# Side-chain replacements in a nanobody against a DUF4286 protein

The target was a DUF4286 domain-containing protein from Flavobacteriia.

Target sequence: MIIYNVTINIDEKIETEWLHWMRKTHIPEVMNTGKFISCRFSKLTSHKEDGSQNYSAQYVCHSKEDLQDYQDNFAPMLQQKSLEKFADKMLAFRTELDIIEDFYSVLS

Starting nanobody, numbered sequentially along the chain: EVQLLESGGGEVQPGGSLRLSCAASGFTLSTDSISWYRQAPGKQREWVSIIYSSGNTEYAESVKGRFTISRDNAKNTLYLQMSSLRAEDTAVYYCARLERDYYGIGYTPRLYWGQGTLVTVKP

Backbone model:
Amino acid sequence: MIIYNVTINIDEKIETEWLHWMRKTHIPEVMNTGKFISCRFSKLTSHKEDGSQNYSAQYVCHSKEDLQDYQDNFAPMLQQKSLEKFADKMLAFRTELDIIEDFYSVLS
Amino acid sequence: EVQLLESGGGEVQPGGSLRLSCAASGFTLSTDSISWYRQAPGKQREWVSIIYSSGNTEYAESVKGRFTISRDNAKNTLYLQMSSLRAEDTAVYYCARLERDYYGIGYTPRLYWGQGTLVTVKP
Repeated sequence: MIIYNVTINIDEKIETEWLHWMRKTHIPEVMNTGKFISCRFSKLTSHKEDGSQNYSAQYVCHSKEDLQDYQDNFAPMLQQKSLEKFADKMLAFRTELDIIEDFYSVLS
Repeated sequence: EVQLLESGGGEVQPGGSLRLSCAASGFTLSTDSISWYRQAPGKQREWVSIIYSSGNTEYAESVKGRFTISRDNAKNTLYLQMSSLRAEDTAVYYCARLERDYYGIGYTPRLYWGQGTLVTVKP
């Protein structure tokens, strides 16, 4: 399985509006493509930046084929919508993670 | 350098047809997604249609069934076939490329615009 990780740096002045849009519009639209099993949306708290905030949206998908289909057929329109709304106030970093192994606590 | 050059605009009667062209240079159309936008006088620029790298297409509701987006990979050219034109279709039409690096670090996707071509539908 693959994690499609999007790390987002945003201007703190628009954080409230951007969070509302992410939670109510953007992440639901990405999930509605049917290409992702889940999304974990998190705030990065360990590196404080002057005037900006960092978040992570981690989408899990079944395969590279599903991720490629998302990139070819859905992502462009979704990214256009994001640029139309938040253009120069948002910077995104995208990485792909191939899950090697999950480890769990054996304490019980 | 990425460049987009629109052509094929002109004056047309209601119900008429036009084909717009967008010649692309500095990138390969078949590997990217390309959109048409339009801007009517005194209004905000609005999205019209997209063709994805896969060849799949989408249209704004206001143009579905009347407009067809296509590309010619050999000529690296995007087209918009417009038919059943109405006065409301009068606008400057732009092609726009979304530059993406979905596996990079430290970038924001960008829209690259052509200069536009004017379509006037006479009353």

All structures here, and all gains, losses and neutral results, were computed rather than measured.

## 1. S35H

The modelled interface deteriorated with S35H. In the starting design, Ser35 of the binder's CDR1 formed a hydrogen bond with target Gln80, whereas the histidine variant could not be placed reliably on the target. Histidine can also form hydrogen bonds, but its ring may have been too large for a site that suited a small hydroxyl. The starting design remained the baseline.

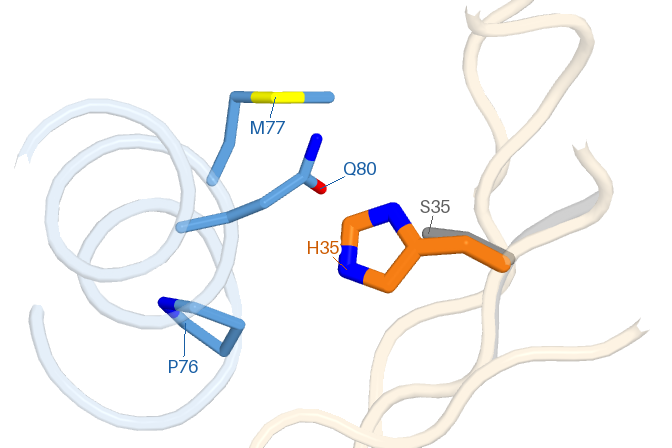
S35H is shown near target Pro76, Met77 and Gln80, with the old side chain in gray, the new one in orange and the target's residues in blue. In every panel, a dashed line is a polar contact in that particular model; a bond that most other predictions lack is treated as absent in the text.

## 2. S54Q/Y107D

The predicted effect of S54Q/Y107D was negative, and neither replacement was kept. Ser54 in CDR2 had hydrogen-bonded to target Asn73, while Tyr107 in CDR3 had only grazed the target strand at Ala92, Phe93 and Arg94. No dependable arrangement emerged for the variant. Glutamine may have overshot the serine's partner, or aspartate may have brought an unwelcome charge to the strand, but the two effects could not be separated.

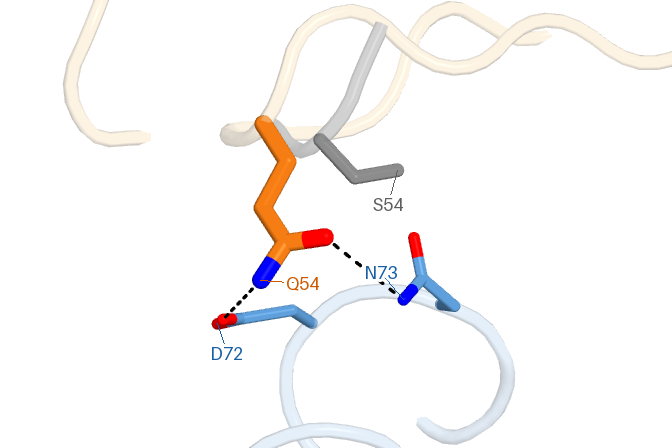
S54Q is shown beside target Asp72 and Asn73.

## 3. R100D

R100D was predicted to diminish binding and was dropped. Arg100 in CDR3 had hydrogen-bonded to both the backbone and side chain of target Gln71, and lay against target Pro76 and Gln79. With aspartate, the binder's position became uncertain. A short carboxylate probably could supply neither the reach nor the hydrogen-bond donors that arginine offered this helical surface.

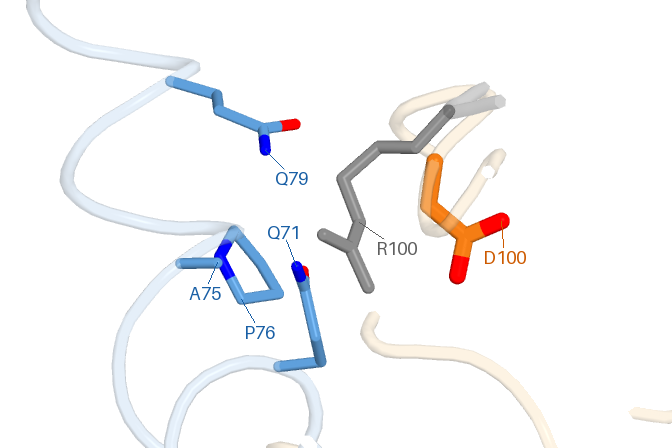
R100D is shown with target Gln71, Ala75, Pro76 and Gln79.

## 4. L98V

With L98V the modelled interface deteriorated, so leucine stayed. Leu98 in CDR3 had rested against target Pro76 and Gln80, and the valine variant gave no trustworthy complex to compare. Valine is also hydrophobic, but it is shorter and branches closer to the backbone, which suggested that this position needed reach as well as nonpolar character.

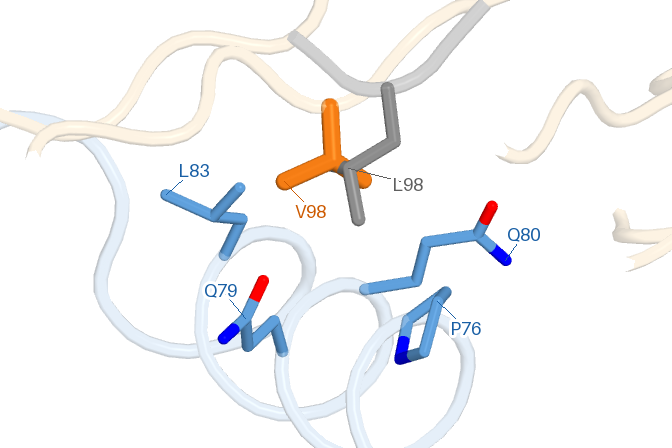
L98V is shown among target Pro76, Gln79, Gln80 and Leu83.

## 5. Y102Q

Y102Q had a negative predicted effect and was not carried forward. Tyr102 in CDR3 had packed against target Gln71, and after the replacement the binding geometry was unresolved. Although glutamine could in principle hydrogen-bond to that target residue, its flexible chain may have been a poor substitute for a broad, rigid ring.

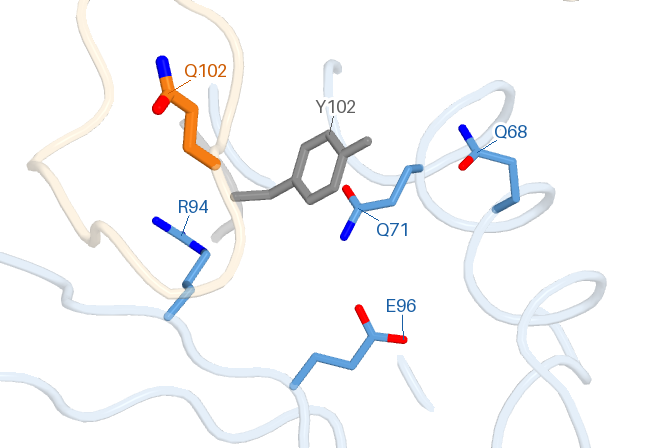
Y102Q is shown with target Gln68, Gln71, Arg94 and Glu96.

## 6. R100E/Y102V

The pair R100E/Y102V was predicted to diminish binding, leaving the baseline as it was. Both original CDR3 residues had contacted target Gln71, the arginine through hydrogen bonds and the tyrosine through packing. The variant found no convincing placement. This agreed with steps 3 and 5, where replacing either residue alone was unfavorable, although it did not show how much glutamate or valine each cost.

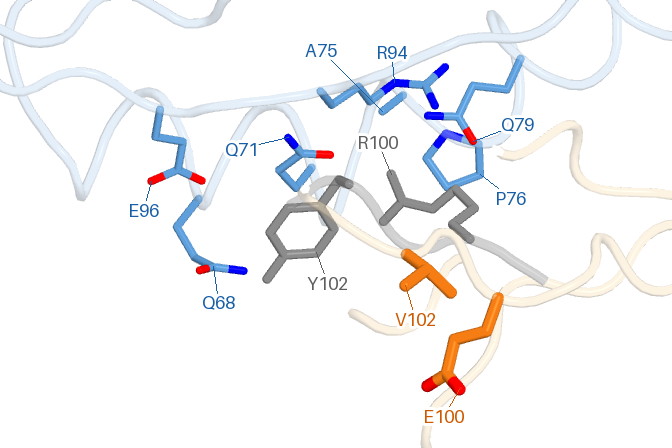
R100E/Y102V is shown with target residues including Gln71, Pro76, Gln79 and Glu96.

## 7. S54T/T108V

The modelled interface improved greatly with S54T/T108V, and this variant became the baseline. In CDR2, Thr54 kept the serine's hydrogen bond to target Asn73 and added packing against target Asp72, a contact that binder Tyr52 gave up. In CDR3, Thr108 had only brushed target Leu83, Met90, Leu91 and Ala92, whereas Val108 settled against target Leu91 and Phe93. Its neighbor Tyr107 gained hydrogen bonds to target Gln71 and Gln79, along with a backbone-to-backbone hydrogen bond to target Arg94.

Valine has nearly the shape of threonine, with a methyl in place of the hydroxyl. That plausibly suited the hydrophobic patch and helped seat the loop along the target strand. Neither replacement was tested alone, however, so the gain belonged to the pair.

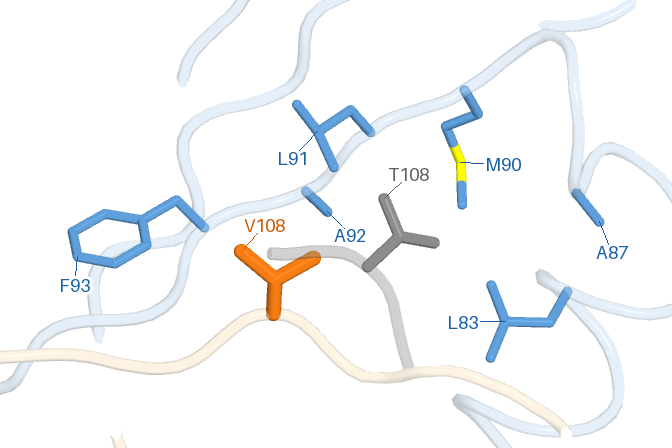
T108V is shown with target Leu83, Met90, Leu91, Ala92 and Phe93.

## 8. Y52V

Y52V was predicted to diminish binding sharply relative to the new baseline and was discarded. Tyr52 in CDR2 had lain across target Asn73 and Pro76. With valine, no reliable model of the complex was obtained. The much smaller side chain probably could not cover the same stretch of helical surface.

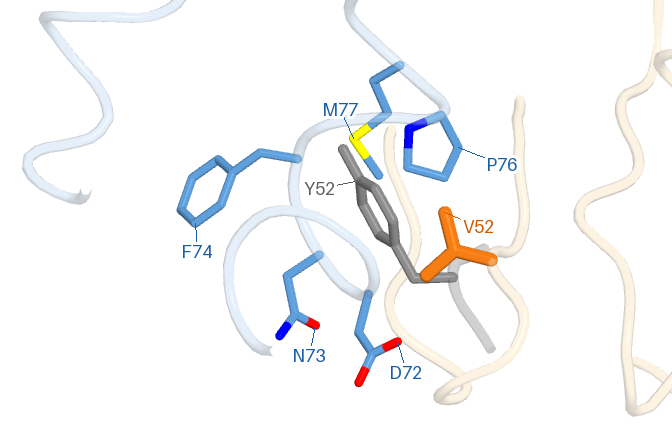
Y52V is shown with target Asp72, Asn73, Phe74, Pro76 and Met77.

## 9. S33L/A96T

For S33L/A96T the predicted effect was strongly negative, and the baseline stood. Ser33 in CDR1 had sat against target Pro76, while Ala96 at the base of CDR3 had no consistent contact with the target. The variant's orientation could not be established. Both replacements added bulk, so leucine might have crowded the proline or threonine might have disturbed the loop's support, but neither was isolated.

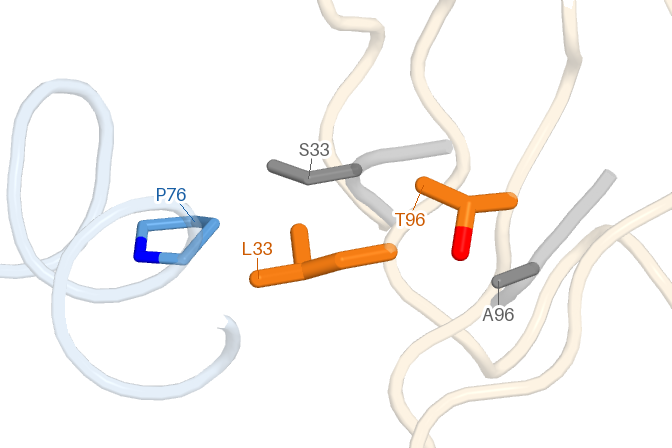
S33L/A96T is shown with target Pro76.

## 10. L98E/Y102H

The modelled interface deteriorated markedly under L98E/Y102H, which was not kept. In the baseline's CDR3, Leu98 packed against target Pro76 and Gln79, and Tyr102 now only skimmed target Glu96. The variant lacked a well-defined bound position. Placing a carboxylate against proline was a plausible penalty, in line with the need for a long nonpolar side chain inferred in step 4, though the histidine could also have contributed.

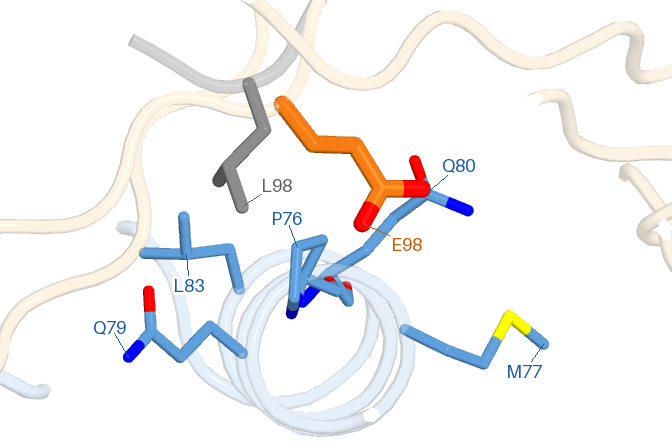
L98E is overlaid on the baseline's pose, with target Pro76, Met77, Gln79, Gln80 and Leu83.

## 11. G106F

G106F had a large negative predicted effect, so glycine was retained. Gly106 in CDR3 had made only glancing contact with target Phe93, Arg94 and Thr95. Phenylalanine packed against Phe93 and Thr95, and binder Tyr107 gained a hydrogen bond to target Glu96 while losing the one to Gln79. Binder Arg100 also lost its bond to the backbone of target Gln71.

These exchanges did not readily explain so large a decline. The loop may have depended on glycine's small size or backbone freedom.

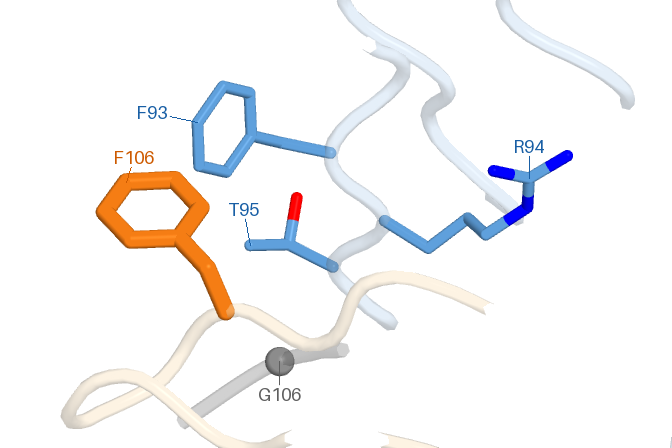
G106F is shown beside target Phe93, Arg94 and Thr95.

## 12. R100H/L111E

R100H/L111E was predicted to diminish binding severely and was set aside. Within CDR3, Arg100 had hydrogen-bonded to target Gln71 and Gln79 and leaned on Pro76, while Leu111 had packed against target Gln80 and Leu83. The variant could not be positioned with confidence. Histidine lacks arginine's reach, and glutamate is a poor partner for a leucine surface, so either replacement could have been responsible.

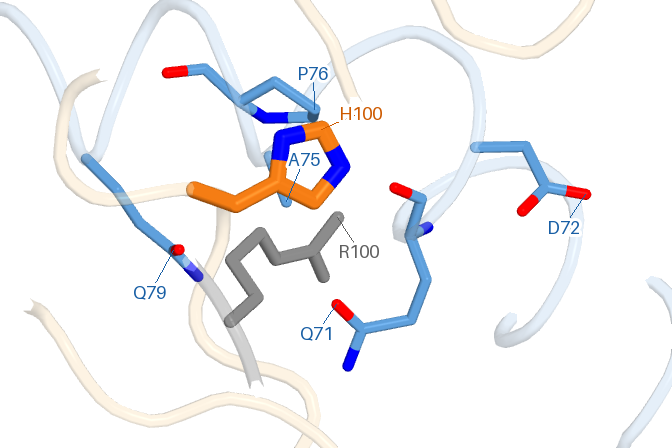
R100H is superimposed on the baseline's pose, with target Gln71, Asp72, Ala75, Pro76 and Gln79.

## 13. P109V

P109V was predicted to boost binding, and it joined S54T/T108V in the baseline. Val109 in CDR3 packed against target Gln79 and Arg94, just as proline had. The differences lay elsewhere: binder Tyr107 traded its hydrogen bond with target Gln79 for one with Glu96, binder Arg100 lost its bond to the target Gln71 backbone, and binder Leu111 ceased packing against target Gln80.

Removing proline's backbone constraint may have let the loop sit more comfortably. The same hydrogen-bond changes had accompanied the decline in step 11, so they could not by themselves account for the gain.

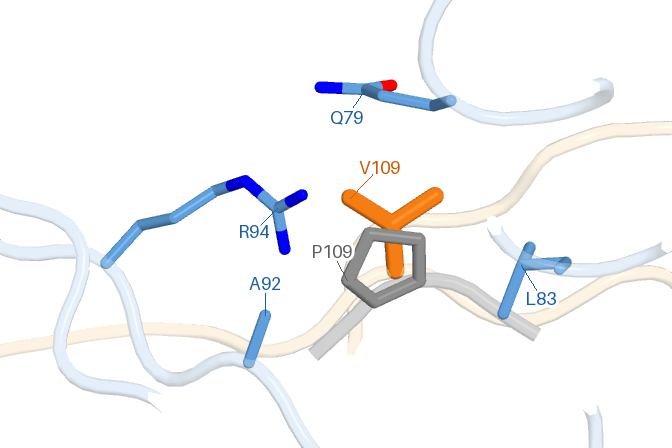
P109V is shown with target Gln79, Leu83, Ala92 and Arg94.

## 14. Y52V

On the updated baseline, the predicted effect of Y52V was again negative, and tyrosine stayed. The decline was smaller than in step 8, and this time the complex could be interpreted. Where binder Tyr52 had packed against target Asn73 and Pro76, valine kept only Pro76. This supported the idea that the ring's value lay in spanning both residues.

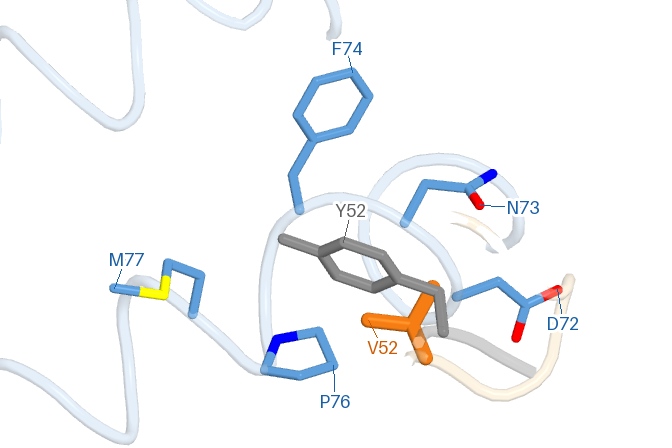
Y52V is shown near target Asp72, Asn73, Phe74, Pro76 and Met77.

## 15. S53Y/Y107W

With S53Y/Y107W the modelled interface deteriorated substantially, and both replacements were dropped. In CDR2, Tyr53 turned the serine's faint contact with target Asp72 into packing and a hydrogen bond. In CDR3, however, Tyr107 had hydrogen-bonded to target Gln71 and Glu96, paired with the backbone of Arg94 and packed against that residue. Trp107 merely brushed target Ala92, Phe93 and Arg94, and binder Val109 lost its packing against Arg94 too.

The larger indole, which lacks tyrosine's hydroxyl, may have unseated the loop from the strand, although a cost from Tyr53 could not be excluded.

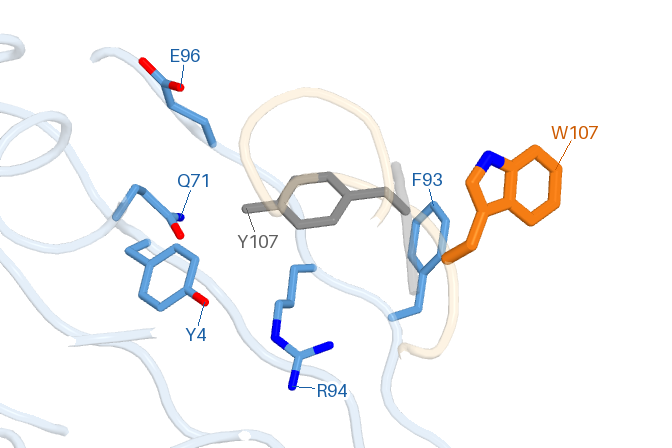
Y107W is shown with target Tyr4, Gln71, Phe93, Arg94 and Glu96.

## 16. N56I

The predicted effect of N56I was about neutral, and the baseline kept asparagine. Asn56 in CDR2 had hydrogen-bonded to target Asn73, which isoleucine scarcely reached. That bond apparently contributed little overall, perhaps because water could replace it or because binder Thr54 already offered Asn73 a partner.

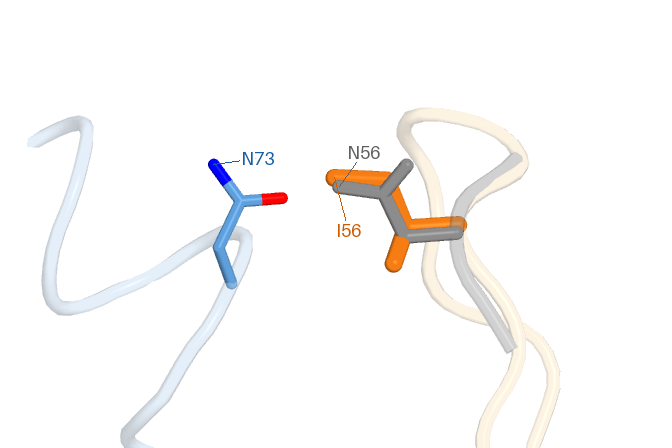
N56I is shown beside target Asn73.

## 17. Y52V/E58Q

Y52V/E58Q was predicted to diminish binding and was not adopted. In CDR2, Val52 packed against target Asp72 and Pro76, in place of the tyrosine's Asn73 and Pro76. Binder position 58 stayed peripheral, with glutamate lightly touching target Met77 and glutamine lightly touching Asn73 and Met77. The outcome resembled that of Y52V alone in step 14, so removing the charge offered no evident rescue.

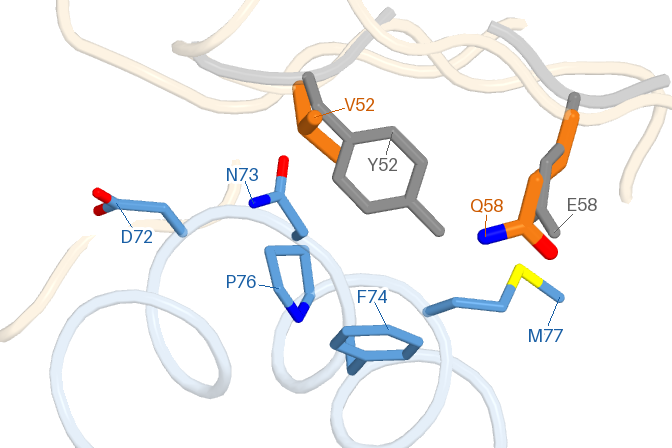
Y52V/E58Q is shown with target Asp72, Asn73, Phe74, Pro76 and Met77.

## 18. Y52M

The modelled interface deteriorated with Y52M, and the baseline was unchanged. Binder Met52 preserved the tyrosine's packing against target Asn73 but not Pro76, the reverse of valine in step 14. The binder's framework Tyr37 also lost its hydrogen bond to target Gln80. Neither a short branched side chain nor a long flexible one appeared able to cover the surface as the aromatic ring did.

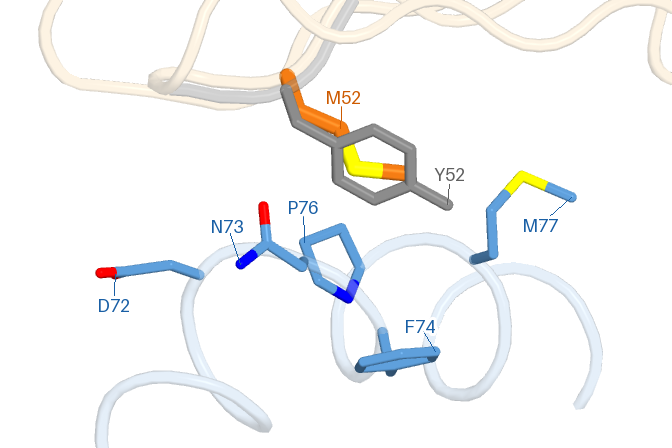
Y52M is shown with target Asp72, Asn73, Phe74, Pro76 and Met77.

## The resulting design

The best design carried S54T/T108V/P109V. Its modelled interface was greatly improved over the start, although the prediction of that interface was only moderately confident.

Final sequence: EVQLLESGGGEVQPGGSLRLSCAASGFTLSTDSISWYRQAPGKQREWVSIIYSTGNTEYAESVKGRFTISRDNAKNTLYLQMSSLRAEDTAVYYCARLERDYYGIGYVVRLYWGQGTLVTVKP

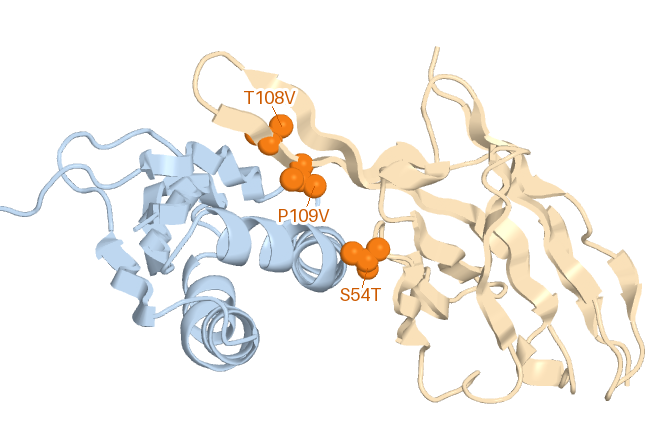
The whole final complex is shown with the target in pale blue, the binder in pale orange and the S54T/T108V/P109V side chains as orange spheres.

## What this target wants from a binder

The predictions favored a binder that engaged both the target's helical surface from Gln71 to Glu84 and its strand from Leu91 to Glu96.

On the helical surface, they favored an aromatic ring at binder position 52 to span target Asn73 and Pro76, leucine at 98 to reach Pro76, and a long hydrogen-bond donor, arginine, at 100 for Gln71. Small hydroxyl-bearing side chains suited binder positions 33, 35 and 54, facing target Pro76, Gln80 and Asn73 respectively. Binder Leu111 covered target Leu83. Binder Tyr37 bonded to target Gln80 and Glu84, and binder Trp47 and Ile50 lay against target Met77, but these last three positions were never varied.

Along the strand, the favored CDR3 had glycine at 106, tyrosine at 107 to link target Gln71, Arg94 and Glu96, and valine rather than proline at 109. A compact hydrophobic valine at 108, introduced together with Thr54, matched target Leu91 and Phe93.

The predictions argued against bulk at binder positions 35 and 106, shortening Leu98, an acidic residue at 100, and giving up the ring at 52 or, in the starting design, at 102. Evidence against acidic residues at 98, 107 and 111, and against tryptophan at 107, came only from paired replacements. Binder position 56 was more forgiving, losing its hydrogen bond with little predicted effect.